A phenylalanine, the only residue of the site to lie in a loop, sat at the end of a strand on the target, a thiamine-binding protein domain-containing protein from Eubacteriales. That strand mixed charged and hydrophobic side chains and was flanked by helices. The binder was an antibody Fv, with a heavy chain (HC) and a light chain (LC). All structures and outcomes described here were predicted by computation and judged at the interface; none was measured.

Target sequence: MYGAEIKLVIGEEEDGWGWIMSRMCDDLIESVQQYVMGYYDKILGYEVERMFNEITIRMLSGREDIINDVAGIVEEQVGAKGKIYKLQIRSPLPSENKI

Starting design: VH: QVHLVQSGAEVKEPGSSVTVSCKASGGFSKNDIVSWVRQAPGQGLEWMGGIFLISNATTSAQRFQGRVTFTADESTTTVYMDLSSLRSDDTAVYYCARVGYRITFNIGLTIAIGMDSWGQGTLVTVSS VL: EIVMTQSPATLSLSSGERATLSCRASRSVGNNLAWYQQKPGQAPRLLIYDASKRLTGFSARFAGSGSGTEFTLTISSLQSEDSAIYYCQQLSNDLPYTFGQGTKVEIK

The two are predicted to dock like this:
């Protein structure tokens, strides 16, 4: 069972990309959610948070390739206009069966 | 950061209405939730209600129901608060704020988690 | 409606001291609790959400804790720029999203 936490920021500190930033956040969240819905029976947990221009995605799945695919979608959508500053993938310990 | 810019201060007569506008510098996203909070001089913060931009659904604190209306323009660039039947105890600074959110796949629920961006505030003074 | 009660009303301390601010809810709000800092003439700033998650841009000196009905904001080494009014707010499913009345923190 694999867990993932992906933290990213869209735009930079002094943001001249206001409405583009809002649209990019929406597009990124929607792209990840569309992928995840296609694999709902393989995903035990999925959560997205948005605060300012920061997005956090948390996932739990028995399939590491699904987690890696989500990371790839995030990297593609962020491109040069943001930064992924945390990507943590771990196998749960035998005593950790749930999010 | 996203900056929220509100309309200027207003001086109003009792019984009249006021409209306060709130613009996001980069526009609001379709998933944004905008809340309104007021603060009377020397007093604390009072949540008034808000609008879900994806549906235009609104909610308001019961004490303002019938007097307050929240709207957004078609482009979701600007959100408005209309407060009617003004009285002197409505004198306050009125803030708009964008609300941070969490979406959980298994529950399908959007949850407000904190007001992460605030406008500069609009002083509304109701003369006695 | 959930009533949020903050104590003390005013906390007057020397620079470098540890400040402890309390917030109590009249019914359980789980972890759906935010803290805000407001300096004179300014809009509030979100400091902590989910009871303990500090926003980027605030020093690690700020820590939130608690759940259910009892919550604490701690400032581990008070600095002059921390002088402000601090509000808690519940954001549970019980509308309205009520604020506490605030705790004023001031430096002697």
């Amino acid at each position: 069972m694999y867990g993932a936490e992906i933290k990213l920021v869209i735009g930079e500190e002094e943001d001249g990309w206001g409405w583009i930033m809002s649209r990019m956040c929406d597009d990124l969240i929607e792209s990840v959610q569309q992928y995840v819905m296609g694999y709902y029976d393989k995903i035990l947990g999925y959560e997205v948070e948005r605060m300012f221009n920061e997005i956090t995605i948390r996932m739990l799945s028995g399939r590491e390739d699904i987690i890696n695919d989500v990371a790839g979608i995030v990297e593609e959508q962020v491109g040069a206009k943001g930064k992924i500053y945390k990507l943590q993938i771990r196998s749960p310990l035998p005593s950790e069966n749930k999010i | 950061q996203v900056h929220l810019v509100q309309s200027g201060a207003e001086v109003k007569e009792p019984g009249s209405s006021v409209t306060v506008s709130c613009k996001a510098s980069g526009g609001f996203s379709k998933n944004d939730i905008v809340s309104w909070v007021r603060q009377a001089p020397g007093q604390g913060l009072e949540w008034m209600g808000g609008i879900f931009l994806i549906s235009n659904a609104t909610t308001s604190a019961q004490r303002f129901q019938g007097r307050v209306t929240f709207t957004a323009d078609e482009s979701t660039t600007t959100v408005y608060m209309d407060l009617s039947s003004l009285r002197s105890d409505d004198t306050a600074v009125y803030y708009c704020a964008r609300v941070g959110y969490r979406i959980t796949f298994n529950i399908g629920l959007t949850i407000a988690i904190g007001m992460d961006s605030w406008g500069q505030g609009t002083l509304v003074t109701v003369s006695s | 409606e959930i009533v949020m009660t903050q104590s003390p009303a005013t906390l007057s301390l020397s620079s470098g001291e540890r400040a402890t601010l309390s917030c109590r809810a009249s019914r359980s709000v789980g972890n759906n609790l935010a803290w805000y800092q407001q300096k004179p003439g300014q809009a509030p700033r979100l400091l902590i959400y989910d009871a303990s998650k500090r926003l980027t841009g605030f020093s690690a000196r700020f820590a939130g804790s608690g759940s259910g009905t009892e919550f604490t904001l701690t400032i581990s080494s008070l600095q002059s720029e921390d002088s402000a009014i601090y509000y808690c707010q519940q954001l549970s499913n019980d509308l309205p999203y009520t604020f506490g009345q605030g705790t004023k923190v001031e430096i002697k």

Numbering runs sequentially along each chain, and residues without an HC or LC prefix belong to the target. In the starting design, HC CDR3 lay along the strand, pairing its backbone with Tyr46, Val48 and Arg50. HC CDR1 met Asp26 and Glu30 on a helix, while the LC approached Glu49, Met51 and Phe52. Each mutant was built on and compared with the best design so far, called the reference.

The first mutant had glycine in place of HC Lys30, which had formed a salt bridge with Glu30. The edit was predicted to be neutral for binding and was not kept. Glycine made no lasting contact with the target, so this bridge, perhaps weakened by exposure to water, appeared to contribute little.

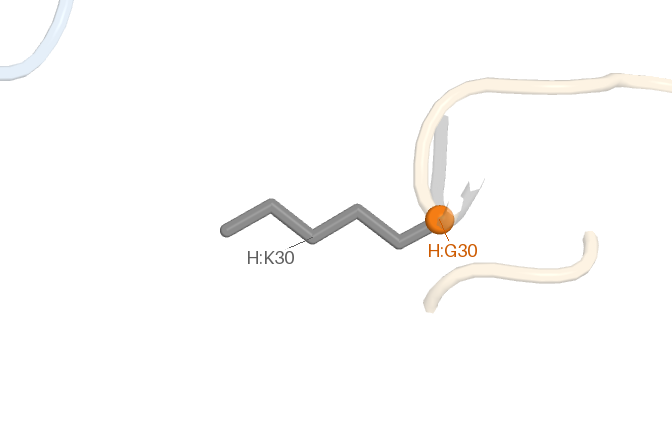
Glycine in place of HC Lys30, with the old binder laid onto the new pose and no target residue near enough to draw; close-ups show old side chains in gray, new ones in orange and target residues in blue. Throughout, dashed lines are the polar contacts of just the one model drawn; some don't hold up in repeat predictions, and the text doesn't count them.

The second mutant combined phenylalanine in place of HC Met115, which had no stable target contact, with glutamate in place of HC Asp116, which lay against Met51 and Phe52 and hydrogen-bonded to the Phe52 backbone. Modelled binding moved sharply upward, and this mutant became the reference. HC Glu116 kept those contacts and added a salt bridge to Arg50, plausibly through its longer reach, while HC Phe115 stayed off the target. HC Arg98 also gained a hydrogen bond to Ser22, and HC Val99 a backbone hydrogen bond to Arg50.

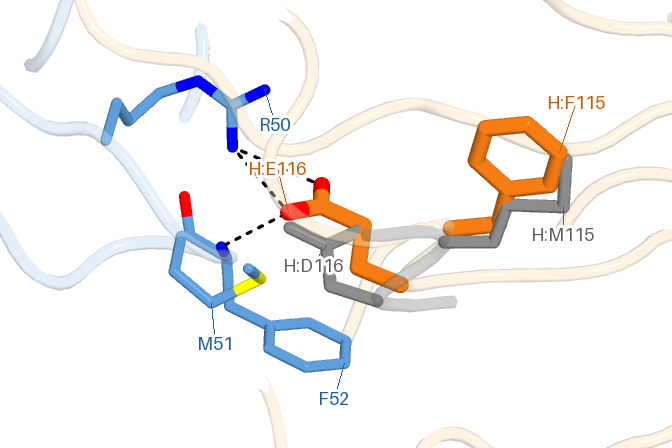
Phenylalanine in place of HC Met115 and glutamate in place of HC Asp116, with Arg50, Met51 and Phe52.

Leucine in place of HC Glu116, the partner of Arg50, was then paired with asparagine in place of LC Tyr49, a framework residue resting on Met51. The pair yielded a binder predicted to grip the target far less firmly, and it was discarded. The complex could not be modelled with confidence. Removing either the carboxylate or the aromatic cover over Met51 might have been responsible.

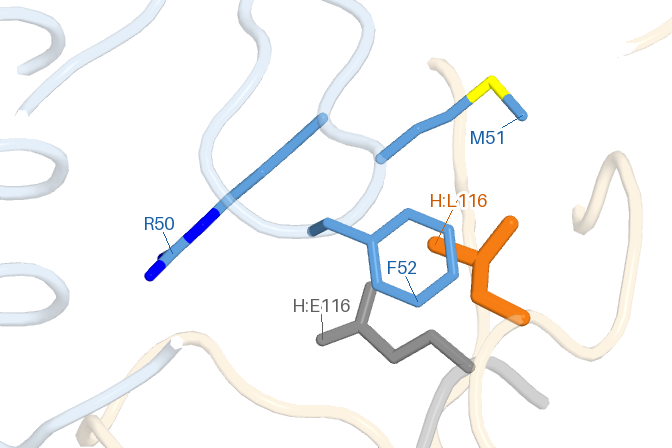
Leucine in place of HC Glu116, with Arg50, Met51 and Phe52.

Aspartate in place of HC Glu116 shortened the side chain that bridged to Arg50, leaving HC Phe115 as it was. This left the Fv a weaker binder in the prediction, so glutamate stayed. Aspartate still touched Met51 and Phe52, but the salt bridge disappeared, as did the bonds from HC Arg98 to Ser22 and from HC Val99 to Arg50. The single edit isolated the value of glutamate: the right charge apparently needed an extra methylene to reach the arginine.

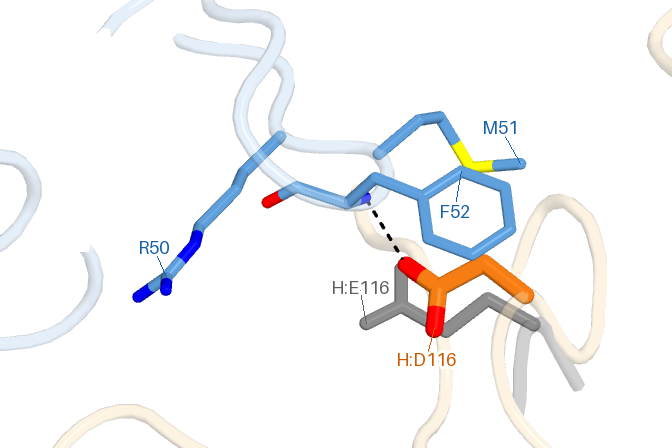
Aspartate in place of HC Glu116, with Arg50, Met51 and Phe52.

Next came serine in place of HC Val99, whose backbone hydrogen-bonded to Arg50. This mutant was expected to bind more tightly than the reference, and it took over that role. The backbone bond persisted, and HC Arg102 lost its packing against Glu49. These contacts did not explain the gain, although a small polar side chain may have fitted the base of the loop more easily.

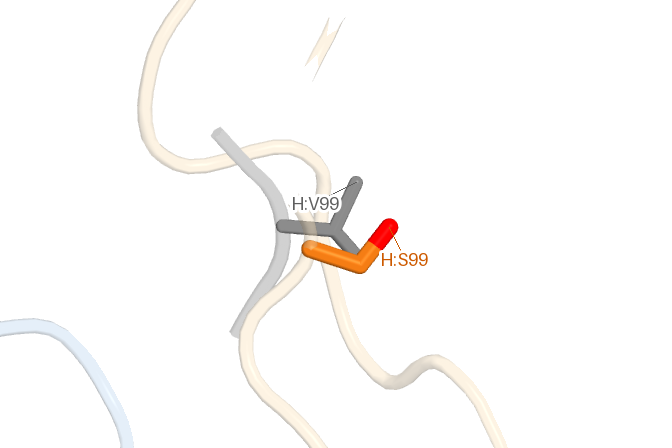
Serine in place of HC Val99, with no target residue near enough to draw.

Another mutant had leucine in place of HC Phe105, which nestled against Val36, Met37 and Tyr46 and paired its backbone with Tyr46. By the model's reckoning it was about as good a binder as the reference, which was retained. Leucine lost the side-chain packing but kept the backbone pairing, and HC Lys30 gained a backbone hydrogen bond to Asp26. The main chain seemed to matter more here than the ring.

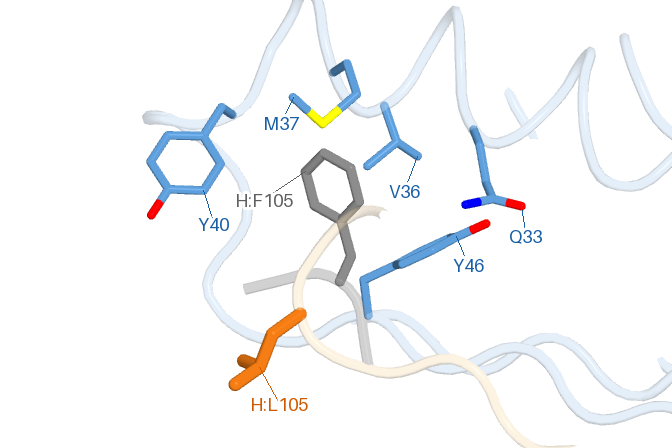
Leucine in place of HC Phe105, with Gln33, Val36, Met37, Tyr40 and Tyr46.

Alanine in place of HC Gly100, which grazed Arg50 and Met51, was combined with lysine in place of HC Ser117, which grazed Phe52. The combination was predicted to be highly detrimental to binding and was dropped. Alanine pressed against Met51, lysine remained marginal, and LC Lys53 lost its salt bridge to Glu49. The added methyl may have crowded a close approach to the strand, but its effect could not be separated from that of the new charge.

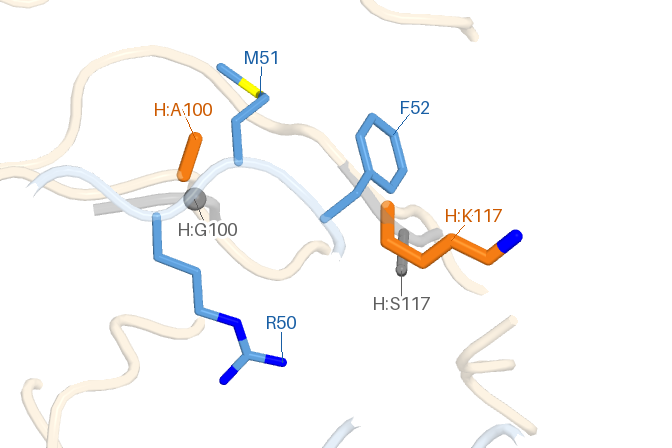
Alanine in place of HC Gly100 and lysine in place of HC Ser117, with Arg50, Met51 and Phe52.

Leucine in place of HC Ile103 altered a residue whose backbone paired with that of Val48. Computed binding moved neither appreciably up nor down, and isoleucine was kept. The pairing survived, though HC Tyr101 lost touch with Ile29. A contact made through the main chain could presumably be supplied by either isomer.

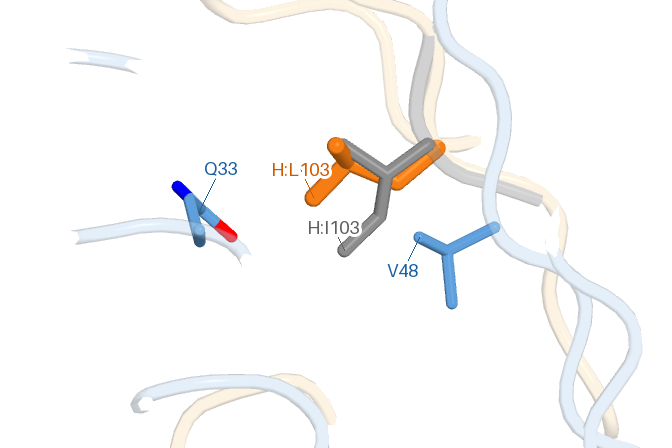
Leucine in place of HC Ile103, with Gln33 and Val48.

The following mutant had alanine in place of HC Tyr101, which lay against Ile29 and Arg50, and tryptophan in place of LC Tyr49, which hydrogen-bonded to Glu49 and touched Met51. The edits gave a binder modelled to hold the target less firmly, and neither was kept. Alanine retained only the backbone pairing with Arg50. Tryptophan contacted Glu49 and Met51 without the hydrogen bond, and HC Arg102 regained its packing against Glu49. The loss of either tyrosine could have accounted for the decline.

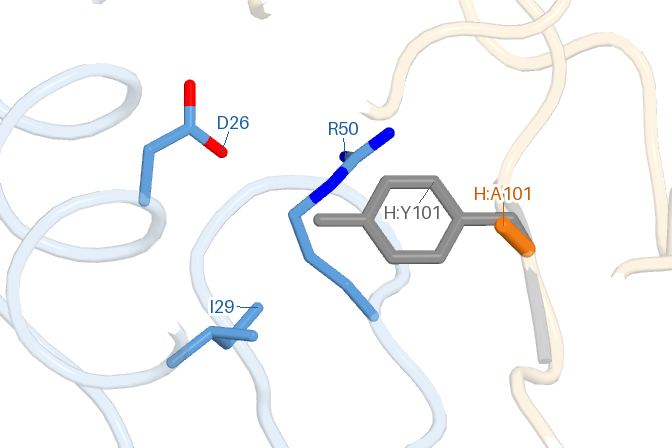
Alanine in place of HC Tyr101, with Asp26, Ile29 and Arg50.

Proline in place of HC Ile103 returned to the backbone partner of Val48. It left the Fv a much weaker predicted binder and was rejected. No reliable arrangement of the complex emerged. Unlike isoleucine and leucine, proline lacks an amide hydrogen and restricts the backbone, so it probably broke the strand pairing.

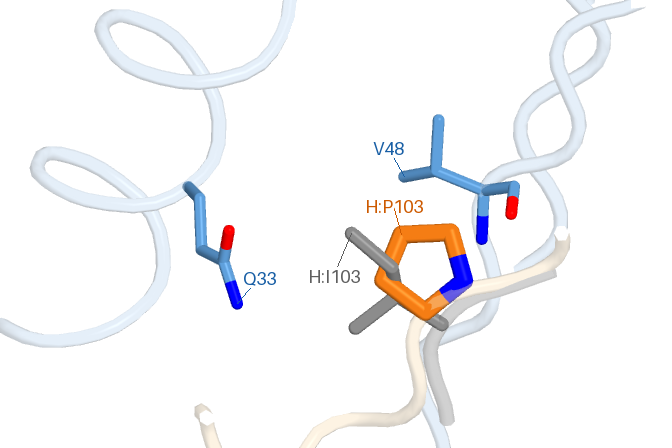
Proline in place of HC Ile103, with Gln33 and Val48.

Glycine in place of HC Glu116, which engaged Arg50, Met51 and Phe52, was tested with tryptophan in place of LC Leu55, which touched Phe52. This mutant was expected to bind far less tightly, and the reference stood. Tryptophan reached both Met51 and Phe52, but glycine made no persistent contact. HC Asp32 also lost a salt bridge to Arg50, and HC Ser29 shifted from Asp26 toward that arginine. The loss of both acidic partners of Arg50 was a plausible cause, though the bulky tryptophan may have contributed.

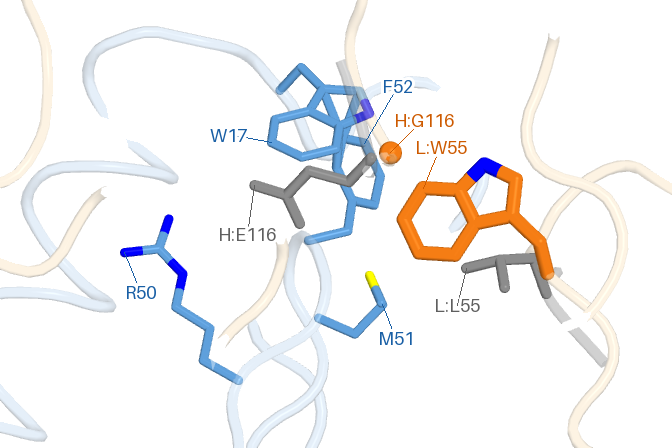
Glycine in place of HC Glu116 and tryptophan in place of LC Leu55, with Trp17, Arg50, Met51 and Phe52.

Tyrosine in place of HC Ser99 and valine in place of HC Ile103 changed residues whose backbones bonded to Arg50 and Val48, respectively. By the model's reckoning the mutant was a far weaker binder, and it was set aside. Its placement on the target was too uncertain to interpret. As valine resembles isoleucine, the large ring at the base of the loop was the likelier cause, but neither edit was tested alone.

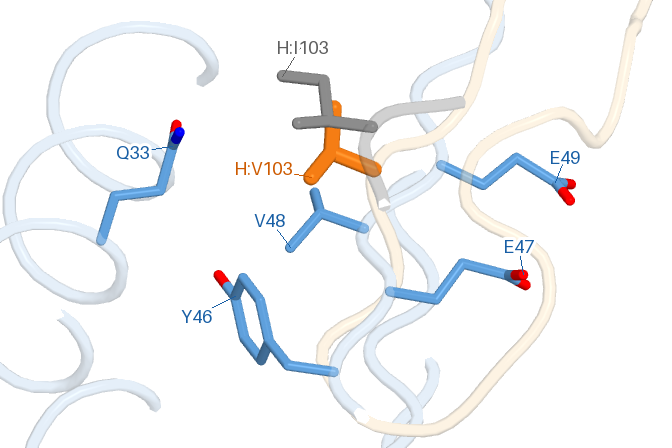
Valine in place of HC Ile103, with the mutant laid onto the earlier design's pose beside Gln33, Tyr46, Glu47, Val48 and Glu49.

Methionine in place of HC Tyr101, the neighbour of Ile29 and Arg50, came with proline in place of LC Leu55, beside Phe52. Together they were predicted to be detrimental to binding and were not adopted. Methionine preserved both packing and backbone pairing with Arg50 but missed Ile29. Proline still touched Phe52, now joined by LC Phe58. A flexible chain may have been a poor substitute for the ring, or proline may have strained LC CDR2.

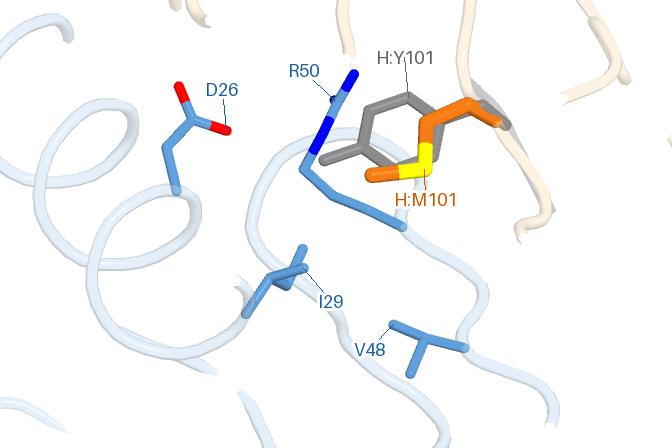
Methionine in place of HC Tyr101, with Asp26, Ile29, Val48 and Arg50.

A further mutant had tyrosine in place of LC Asp50, whose negative charge lay close to that of Glu49, and alanine in place of LC Leu55, which contacted Phe52. Modelled binding moved upward, and this became the reference. Tyrosine lay against Glu49 and hydrogen-bonded to it, while alanine still reached Phe52. Contacts along HC CDR3 also shifted, with gains at Glu47, Val48 and Glu49 and losses at Ile29, Val36 and Met51. Exchanging repulsion for a hydrogen bond was the most evident explanation, although the two edits were not separated.

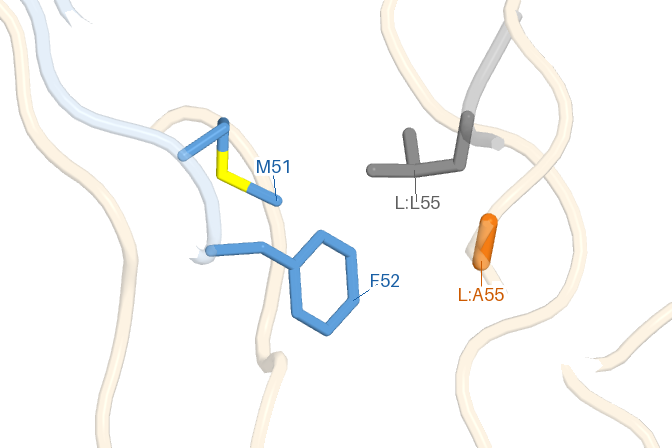
Alanine in place of LC Leu55, with Met51 and Phe52.

Tryptophan in place of HC Ile113 enlarged a side chain that sat against Glu49 and Met51. The resulting binder was predicted to grip less firmly, so isoleucine remained. Tryptophan touched the same residues, but LC Tyr50 lost its hold on Glu49 and HC Lys30 its bridge to Glu30. The indole probably displaced the tyrosine from their shared partner.

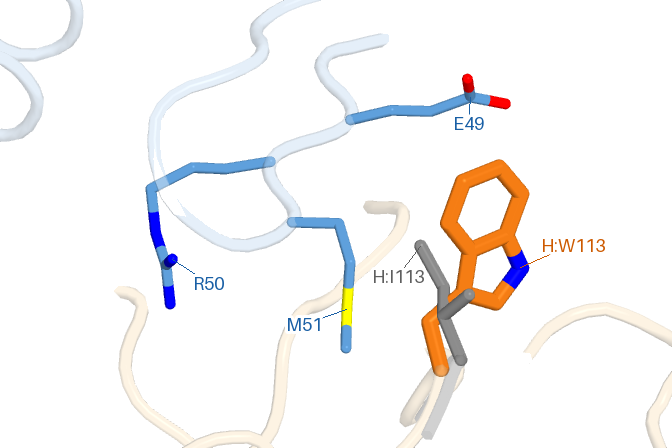
Tryptophan in place of HC Ile113, with Glu49, Arg50 and Met51.

Arginine in place of HC Gly114, which only brushed Met51, was paired with asparagine in place of LC Tyr50, the packing and hydrogen-bonding partner of Glu49. The edits left the Fv a far weaker binder in the model and were not retained. Arginine lay against Met51, and asparagine kept the hydrogen bond without the packing. HC Ile113 lost Glu49, HC Phe105 lost Gln33 and Val48, and both HC Arg98 and HC Asp32 sat close to Asp26. Such scattered changes suggested that arginine had shifted the loop, though the missing ring may also have mattered.

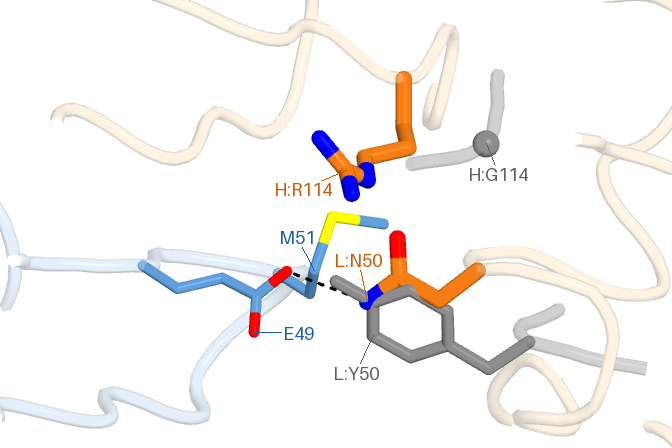
Arginine in place of HC Gly114 and asparagine in place of LC Tyr50, with Glu49 and Met51.

The best design overall carried HC Ser99, HC Phe115, HC Glu116, LC Tyr50 and LC Ala55. Its interface was modelled with confidence, and it was predicted to bind far better than the starting design.

Final design: VH: QVHLVQSGAEVKEPGSSVTVSCKASGGFSKNDIVSWVRQAPGQGLEWMGGIFLISNATTSAQRFQGRVTFTADESTTTVYMDLSSLRSDDTAVYYCARSGYRITFNIGLTIAIGFESWGQGTLVTVSS VL: EIVMTQSPATLSLSSGERATLSCRASRSVGNNLAWYQQKPGQAPRLLIYYASKRATGFSARFAGSGSGTEFTLTISSLQSEDSAIYYCQQLSNDLPYTFGQGTKVEIK

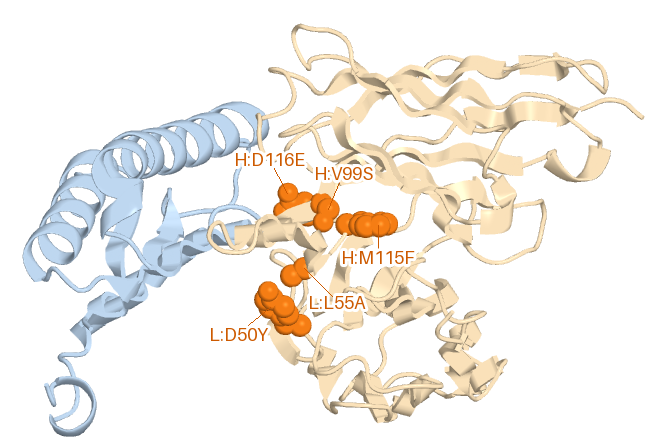
The whole final complex, with the target in pale blue, the binder in pale orange and the side chains that differ from the start as orange spheres.

Taken together, the predictions favored a binder that paired HC Tyr101, HC Ile103 and HC Phe105 with the strand at Arg50, Val48 and Tyr46. Leucine was tolerated at HC 103 and HC 105, whereas proline at HC 103 was not. Arg50 called for an acid long enough to reach it, glutamate at HC 116, supported by HC Asp32. Near Glu49, the favored design offered a neutral aromatic hydrogen-bond donor at LC 50 where there had been a like charge. Met51 and Phe52 were covered by HC Ile113, LC Leu46, LC Tyr49 and LC Ala55, while the salt bridge to Glu30 appeared dispensable.

The predictions also favored serine at HC 99 and disfavored tryptophan at HC 113. Less certainly, because the evidence came from paired edits, they supported keeping the tyrosines at HC 101 and LC 49 and the glycines at HC 100 and HC 114, and avoiding added bulk where the base of HC CDR3 met the strand.